Reshaping a nanobody against a Yersinia tail fiber assembly protein

The surface this nanobody covers on the Yersinia tail fiber assembly protein has two parts: a helical face mixing charged and hydrophobic side chains, and an extended loop near the C-terminus. Every structure and outcome here reflects a computer model's picture of the interface, with nothing measured at the bench.

Target: MKGFEPSIPDTNGRPVWVNVPPPTPEQLAEIKAINMAQVKVDKSKLISDASDKVEILKDWIEAGQDKAAELKLWKSYRIALDDIDVSTAPDIEWPVAPQ

Starting nanobody: QVQLQESGGGLVQAGGSLRLSCAASGSTSSIDDMGWYRQAPGKQREFVAISNGEGAIYAGSVKGRFTISRDNAKNTVYLQMNSLEPEDTAVYYCNVITDDARYWGQGTQVTVSA

In silico complex, binder last:
Amino acid sequence: MKGFEPSIPDTNGRPVWVNVPPPTPEQLAEIKAINMAQVKVDKSKLISDASDKVEILKDWIEAGQDKAAELKLWKSYRIALDDIDVSTAPDIEWPVAPQ
Amino acid sequence: QVQLQESGGGLVQAGGSLRLSCAASGSTSSIDDMGWYRQAPGKQREFVAISNGEGAIYAGSVKGRFTISRDNAKNTVYLQMNSLEPEDTAVYYCNVITDDARYWGQGTQVTVSA
């Protein structure tokens, strides 16, 4: 019964869109692994940047500057980053860095 | 030891607002951070907001809609949630970090209907 093909062509007689088959379980696992790997890289970079900021703020405090509140805020940001479970990629609730 | 009591959860329509509260009692003089995490059904607990009393850190998806605040005299943290969406539906957990430990509340349910 029914051998209908899409028949709404553009100006050159062919559909401008095609039906993409759903991913296989193996393709889904590969996509998940790629997403997790990207989240791991992003998380590691953000933690490294926050750690550099923390060390700089400690140096300023040792030099007599009033930076204790800023230091505590950057530490709180690192804790929120550390809590990220990369297995929930790509649906990650990223903390926004201190300004 | 620190004990935490959340309140303020409930059912609200999309676009609505709720205000969560969490009161800390016990050994509260060493509290550094107070914050909120949430867990939707079938998902892992995820970050919402933390306050150190002078500043705050927010998850990107809630920044601009949610505001964390503290009343240090009452050892209480609040979460004002505006422009609520069905995706905000979760159990919201209070979190307190002291100089030596981390404490969690029992959670309060927030349900946002379409």
């Amino acid at each position: 019964m029914k051998g209908f093909e899409p028949s709404i062509p553009d100006t050159n007689g062919r559909p401008v869109w095609v039906n993409v088959p759903p991913p296989t379980p193996e393709q889904l696992a590969e996509i998940k692994a790629i997403n997790m790997a990207q989240v791991k890289v992003d998380k590691s970079k953000l933690i490294s940047d926050a750690s550099d900021k923390v060390e700089i703020l400690k140096d300023w405090i040792e030099a007599g500057q009033d930076k204790a509140a800023e230091l505590k805020l950057w530490k709180s940001y690192r804790i929120a980053l550390d809590d990220i479970d990369v297995s929930t990629a790509p649906d990650i609730e990223w903390p926004v860095a201190p300004q | 030891q620190v004990q935490l009591q959340e309140s303020g959860g409930g059912l609200v329509q999309a676009g609505g607002s709720l205000r969560l509260s969490c009161a800390a009692s016990g050994s509260t003089s060493s509290i550094d951070d107070m914050g909120w995490y949430r867990q939707a059904p079938g998902k892992q607990r995820e970050f919402v907001a933390i306050s150190n009393g002078e500043g705050a850190i927010y998850a990107g998806s809630v920044k601009g809609r949610f505001t964390i605040s503290r009343d240090n005299a009452k050892n209480t943290v609040y979460l004002q949630m505006n422009s609520l969406e069905p995706e905000d539906t979760a159990v919201y957990y209070c979190n307190v970090i002291t100089d030596d430990a981390r404490y969690w509340g029992q959670g309060t349910q927030v349900t946002v209907s379409a």

Numbering runs sequentially along each chain, without an antibody scheme. Each mutant is built on the best design so far, the baseline, and compared with it.

Problem: The binder's Asn52, in CDR2, grazes the target's Ala69, Lys72, Leu73 and Ser76. With p.Asn52Tyr as the only difference, would predicted binding stay the same?

Solution: No, it would fall sharply. The model cannot place this mutant reliably, perhaps because the ring has no room against the helix.

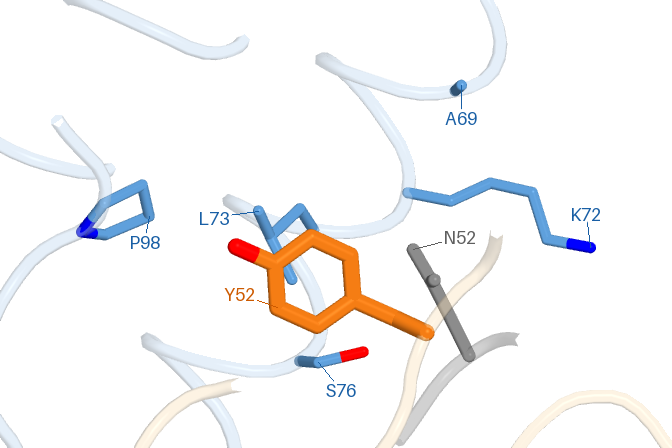
The p.Asn52Tyr mutant overlaid on the baseline pose near Lys72 and Leu73, with the old side chain gray, the new one orange and target residues blue. Here and below, any dashes link polar atoms that lie close in one sampled model; the description keeps to bonds found in a majority of the models.

Problem: The binder's Ile57, also in CDR2, rests against the target's Leu73, Tyr77 and Pro98. Where does pairing p.Ile57Met with p.Asn52Asp land relative to the baseline?

Solution: Far below it in the prediction, again without a dependable pose. Burying a charge or loosening a hydrophobic fit could each be responsible.

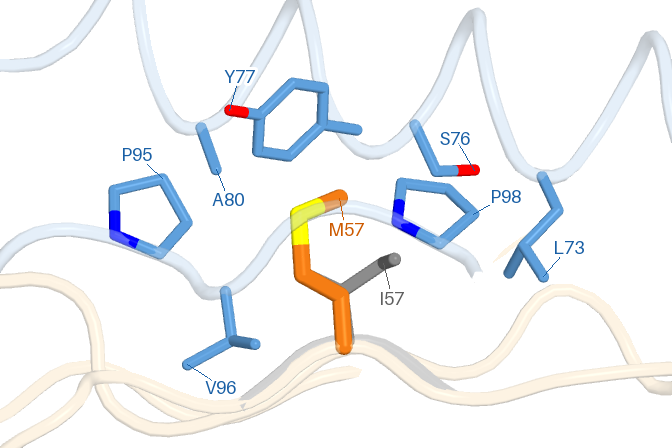
The p.Ile57Met change overlaid on the baseline pose, near the target's Leu73, Tyr77 and Pro98.

Problem: In CDR3, Ile97 leans on the target's Ile79. What is p.Ile97Phe likely to do to predicted binding?

Solution: Likely nothing. Phenylalanine keeps that hydrophobic contact, and the binder's Asn52 settles against the target's Lys72, with no net benefit.

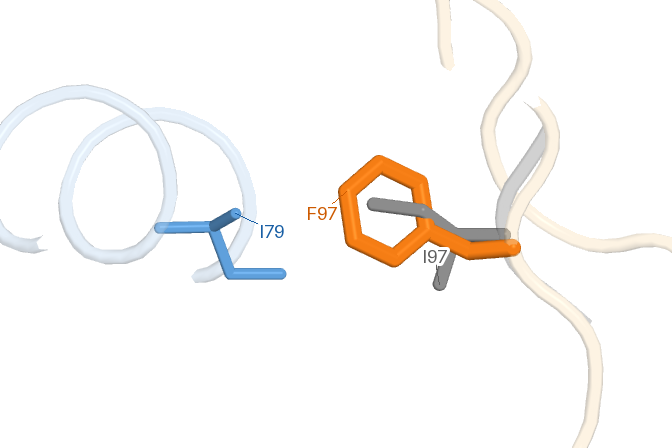
The p.Ile97Phe change beside the target's Ile79.

Problem: CDR2's Ala59 only brushes the target's loop from Glu93 to Val96. Does p.Ala59Ile compromise predicted binding?

Solution: It doesn't; it strengthens it. Isoleucine presses against the target's Glu93 and Trp94, probably filling space that a methyl group leaves empty. This mutant becomes the baseline.

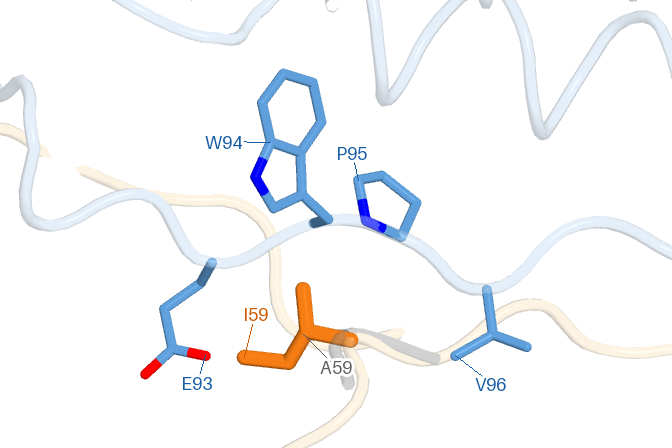
The p.Ala59Ile change beside the target's Glu93 to Val96.

Problem: CDR2's Tyr58 shares a backbone hydrogen bond with the target's Val96. Would predicted binding remain the same after p.Tyr58Phe?

Solution: Yes, roughly. The bond survives, as it does not involve the hydroxyl that is removed.

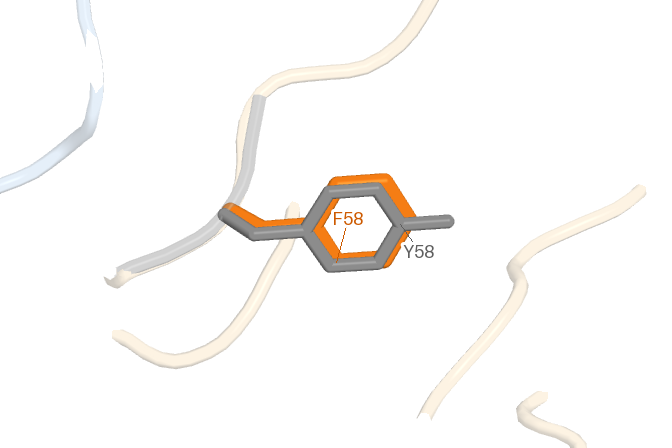
The p.Tyr58Phe change, with no target residue near enough to draw.

Problem: In the current baseline, the binder's Asn52 sits against the target's Lys72. Where does p.Asn52Ala land?

Solution: Above the baseline, by the model's estimate. Alanine keeps the contact, while Asp32 and Asp33 in CDR1 gain salt bridges to Lys72. A smaller side chain may let the helix sit more comfortably. The mutation is carried forward.

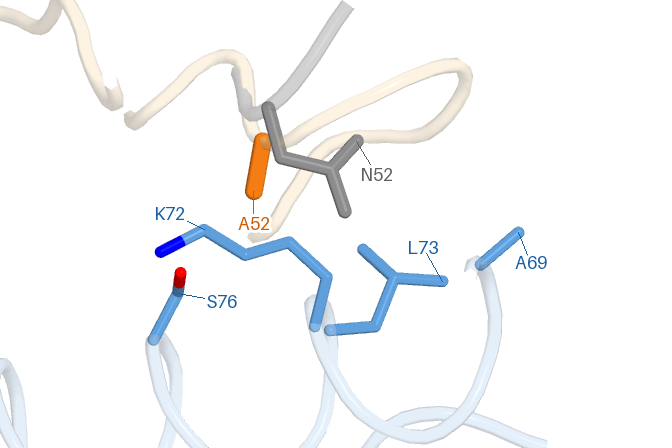
The p.Asn52Ala change near the target's Ala69, Lys72, Leu73 and Ser76.

Problem: The binder's Asp32 pairs with the target's Lys72, and its Ile59 meets the target's Glu93 and Trp94. What are p.Asp32Leu and p.Ile59Ser together likely to do?

Solution: They greatly diminish predicted binding. Leu32 hardly reaches Lys72, and Ser59 keeps Glu93 but loses Trp94. Either loss could contribute.

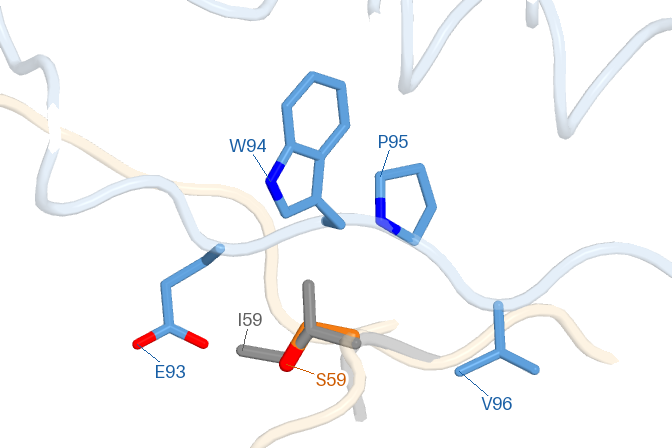
The p.Ile59Ser change beside the target's Glu93 to Val96.

Problem: In CDR2, Gly53 skims the target's Lys72 and Gly55 its Leu73. Do p.Gly53Glu and p.Gly55Leu compromise binding?

Solution: Yes, the predicted loss is severe. Glu53 meets the target's Ala69 and Leu55 its Leu73, so the contacts don't explain it. Replacing both glycines might strain the turn.

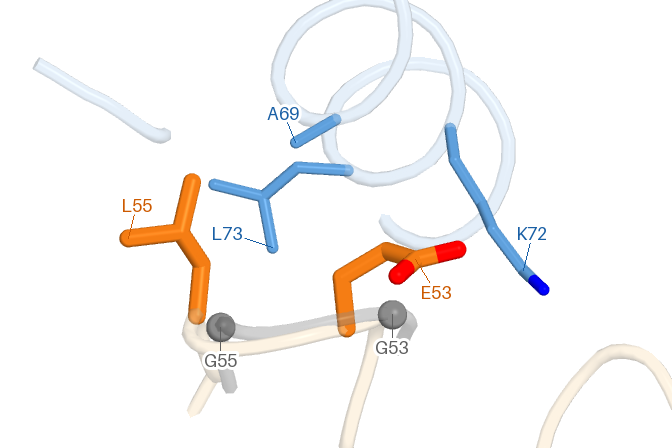
The p.Gly53Glu and p.Gly55Leu changes near the target's Ala69, Lys72 and Leu73.

Problem: The binder's Asp33 forms a salt bridge with the target's Lys72 and a hydrogen bond with its Ser76, while Ile59 lies against the target's Glu93 and Trp94. Would p.Asp33Ser with p.Ile59Ala leave predicted binding the same?

Solution: Yes, about the same. Both new residues make only glancing contact, and the binder's Asp32 loses its salt bridge. Meanwhile its Ile50 and Ile57 reach the target's Ser76, and its Glu54 reaches Ala69, which may compensate.

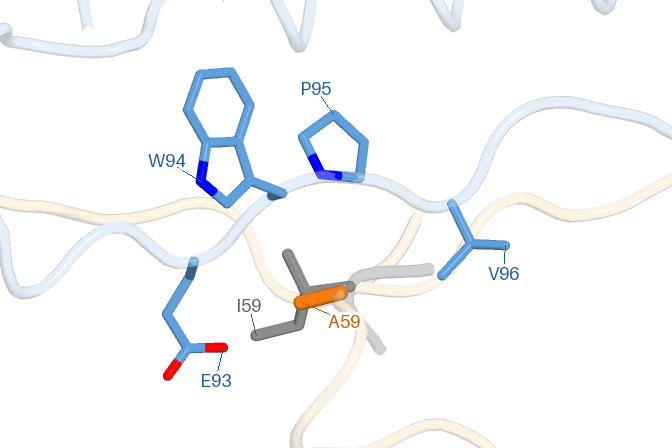
The p.Ile59Ala change beside the target's Glu93 to Val96.

Problem: The binder's Ala52 is tucked against the target's Lys72. Where does p.Ala52Phe land?

Solution: Far below the baseline in predicted binding, with no trustworthy pose. This echoes tyrosine and suggests that the site is too tight for a ring.

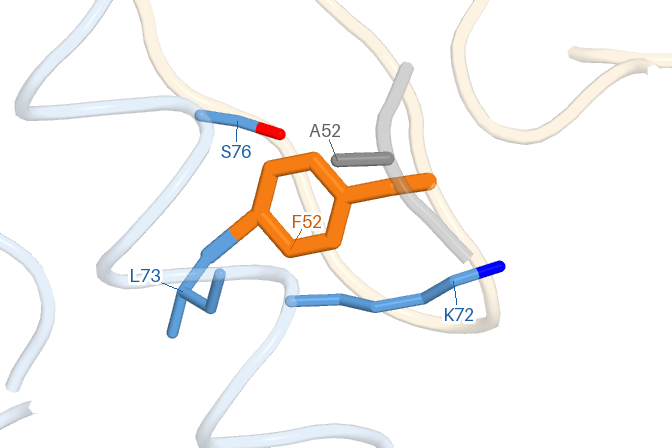
The p.Ala52Phe change near the target's Lys72, Leu73 and Ser76.

Problem: The binder's Asp32 pairs with the target's Lys72, and its Tyr58 bonds to the backbone of the target's Val96. What are p.Asp32Leu and p.Tyr58Asn likely to do?

Solution: They cut predicted binding drastically, leaving the pose uncertain. Leu32 is shared with an earlier steep drop, but it is never tested alone, and losing the ring at 58 may also matter.

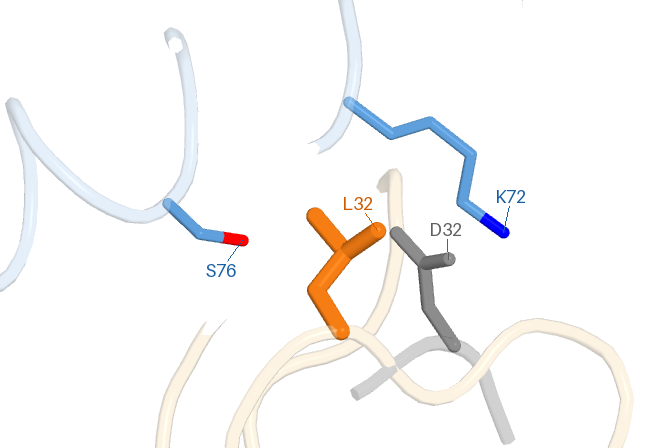
The p.Asp32Leu change near the target's Lys72 and Ser76.

Problem: CDR2's Ala56 lightly touches the target's Leu73. Does p.Ala56Ser compromise binding?

Solution: No, predicted binding is intact. Serine stays just as peripheral, so its hydroxyl seems to matter little.

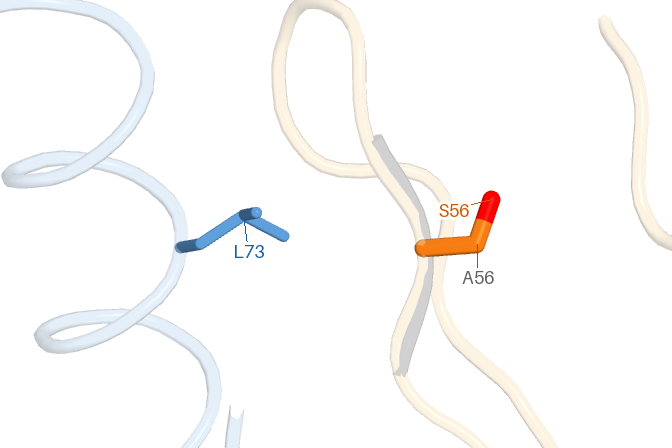
The p.Ala56Ser change near the target's Leu73.

Problem: The binder's Asp33 engages the target's Lys72 and Ser76, while Ile50 in CDR2 only grazes Ser76. Would predicted binding remain the same with p.Asp33Ser and p.Ile50Ser?

Solution: No, it would increase. Ser50 now hydrogen bonds to the target's Ser76, which Ser33 merely brushes, and the binder's Glu54 meets the target's Ala69. The Lys72 salt bridges disappear, as does one between the binder's Arg38 and the target's Glu93. A small polar partner may suit Ser76, though neither mutation is isolated. Both join the baseline.

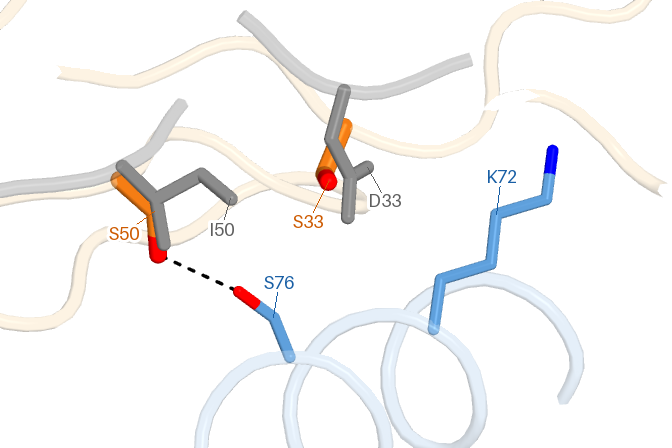
The p.Asp33Ser and p.Ile50Ser changes near the target's Lys72 and Ser76.

Problem: The binder's Asp32 now scarcely reaches the target's Lys72, while Ile59 still meets the target's Glu93 and Trp94. Where does p.Asp32Trp with p.Ile59Val land?

Solution: On par, according to the model. Valine preserves the loop contacts, and tryptophan spreads across the target's Lys72, Lys75, Ser76 and Ile79. The extra coverage brings no evident gain.

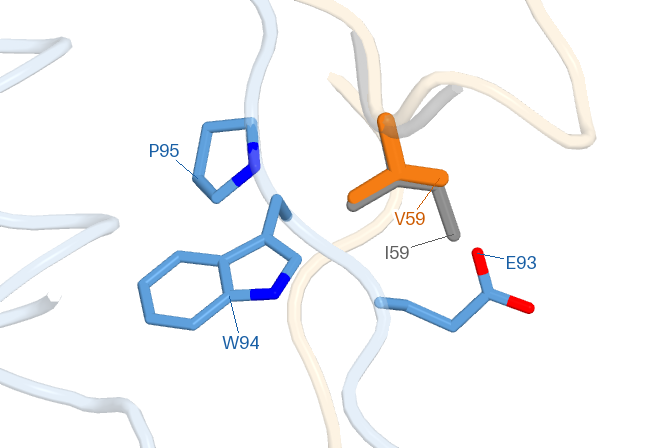
The p.Ile59Val change beside the target's Glu93, Trp94 and Pro95.

Problem: In CDR3, Ile97 contacts the target's Ile79 and Arg102 forms a salt bridge with its Asp83. What are p.Ile97Arg and p.Arg102His likely to do?

Solution: Likely diminish predicted binding. Arg97 still reaches Ile79, but His102 makes no lasting contact. The lost salt bridge and a charge beside a hydrophobic residue are both plausible causes.

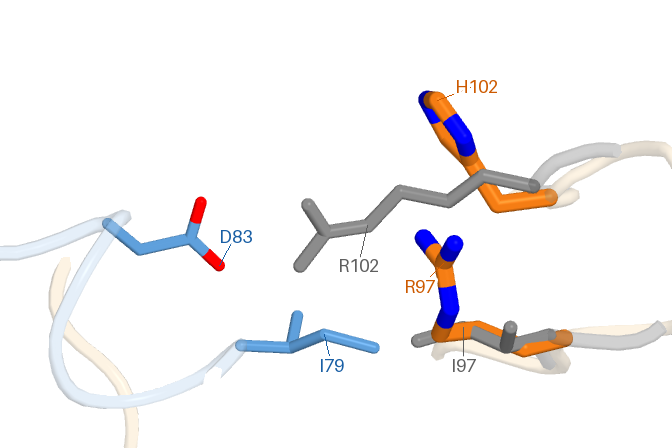
The p.Ile97Arg and p.Arg102His changes near the target's Ile79 and Asp83.

Problem: The binder's Gly55 just skims the target's Leu73. Does p.Gly55Leu alone compromise binding?

Solution: No, predicted binding holds. Leucine contacts the target's Ala69, Glu70 and Leu73. The binder's Asp32 regains its salt bridge and Ile97 reaches the target's Ser76, while Glu54 leaves Ala69. This points to p.Gly53Glu, or the combination, in the earlier drop, although the baseline has since changed.

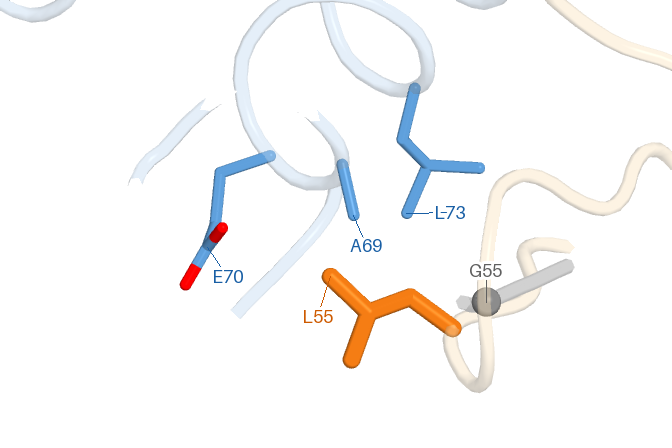
The p.Gly55Leu change near the target's Ala69, Glu70 and Leu73.

The best design carries p.Asp33Ser, p.Ile50Ser, p.Asn52Ala and p.Ala59Ile. Its modelled interface is confident, and it is predicted to bind far better than the starting nanobody.

Final nanobody: QVQLQESGGGLVQAGGSLRLSCAASGSTSSIDSMGWYRQAPGKQREFVASSAGEGAIYIGSVKGRFTISRDNAKNTVYLQMNSLEPEDTAVYYCNVITDDARYWGQGTQVTVSA

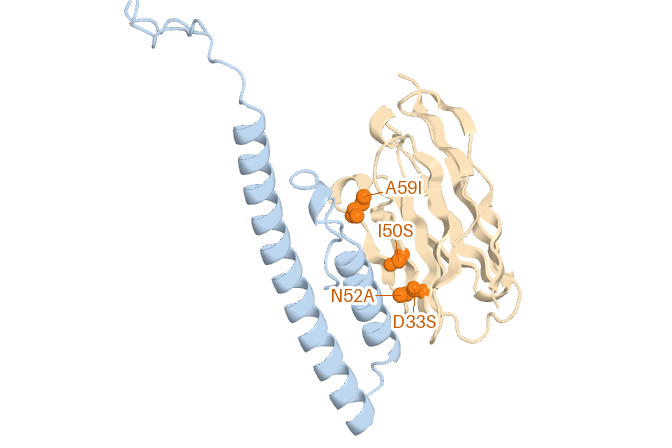
The final complex, with the target pale blue, the binder pale orange and the changed side chains as orange spheres.

Along the target's helix, the predictions favor small binder residues: alanine at 52 against Lys72 and Leu73, and serine at 50 bonding to Ser76, paired with serine at 33. Along the target's loop, they favor a branched hydrophobic residue at 59 against Glu93 and Trp94, flanked by backbone hydrogen bonds from binder positions 58 and 60.

The binder also retains Ile57 against the target's Leu73, Tyr77 and Pro98, and Phe47 against Ala80 and Pro95. A hydrophobic side chain at 97 covers the target's Ile79, while the binder's Tyr37 and Arg102 hold Asp83.

The predictions argue most clearly against aromatic rings at binder position 52. Asp52, Met57, Leu32, Ser59, Glu53, Asn58, Arg97 and His102 deserve caution, though each appears only in a double mutant. Salt bridges to the target's Lys72 look dispensable, and added contact alone does not promise a better prediction.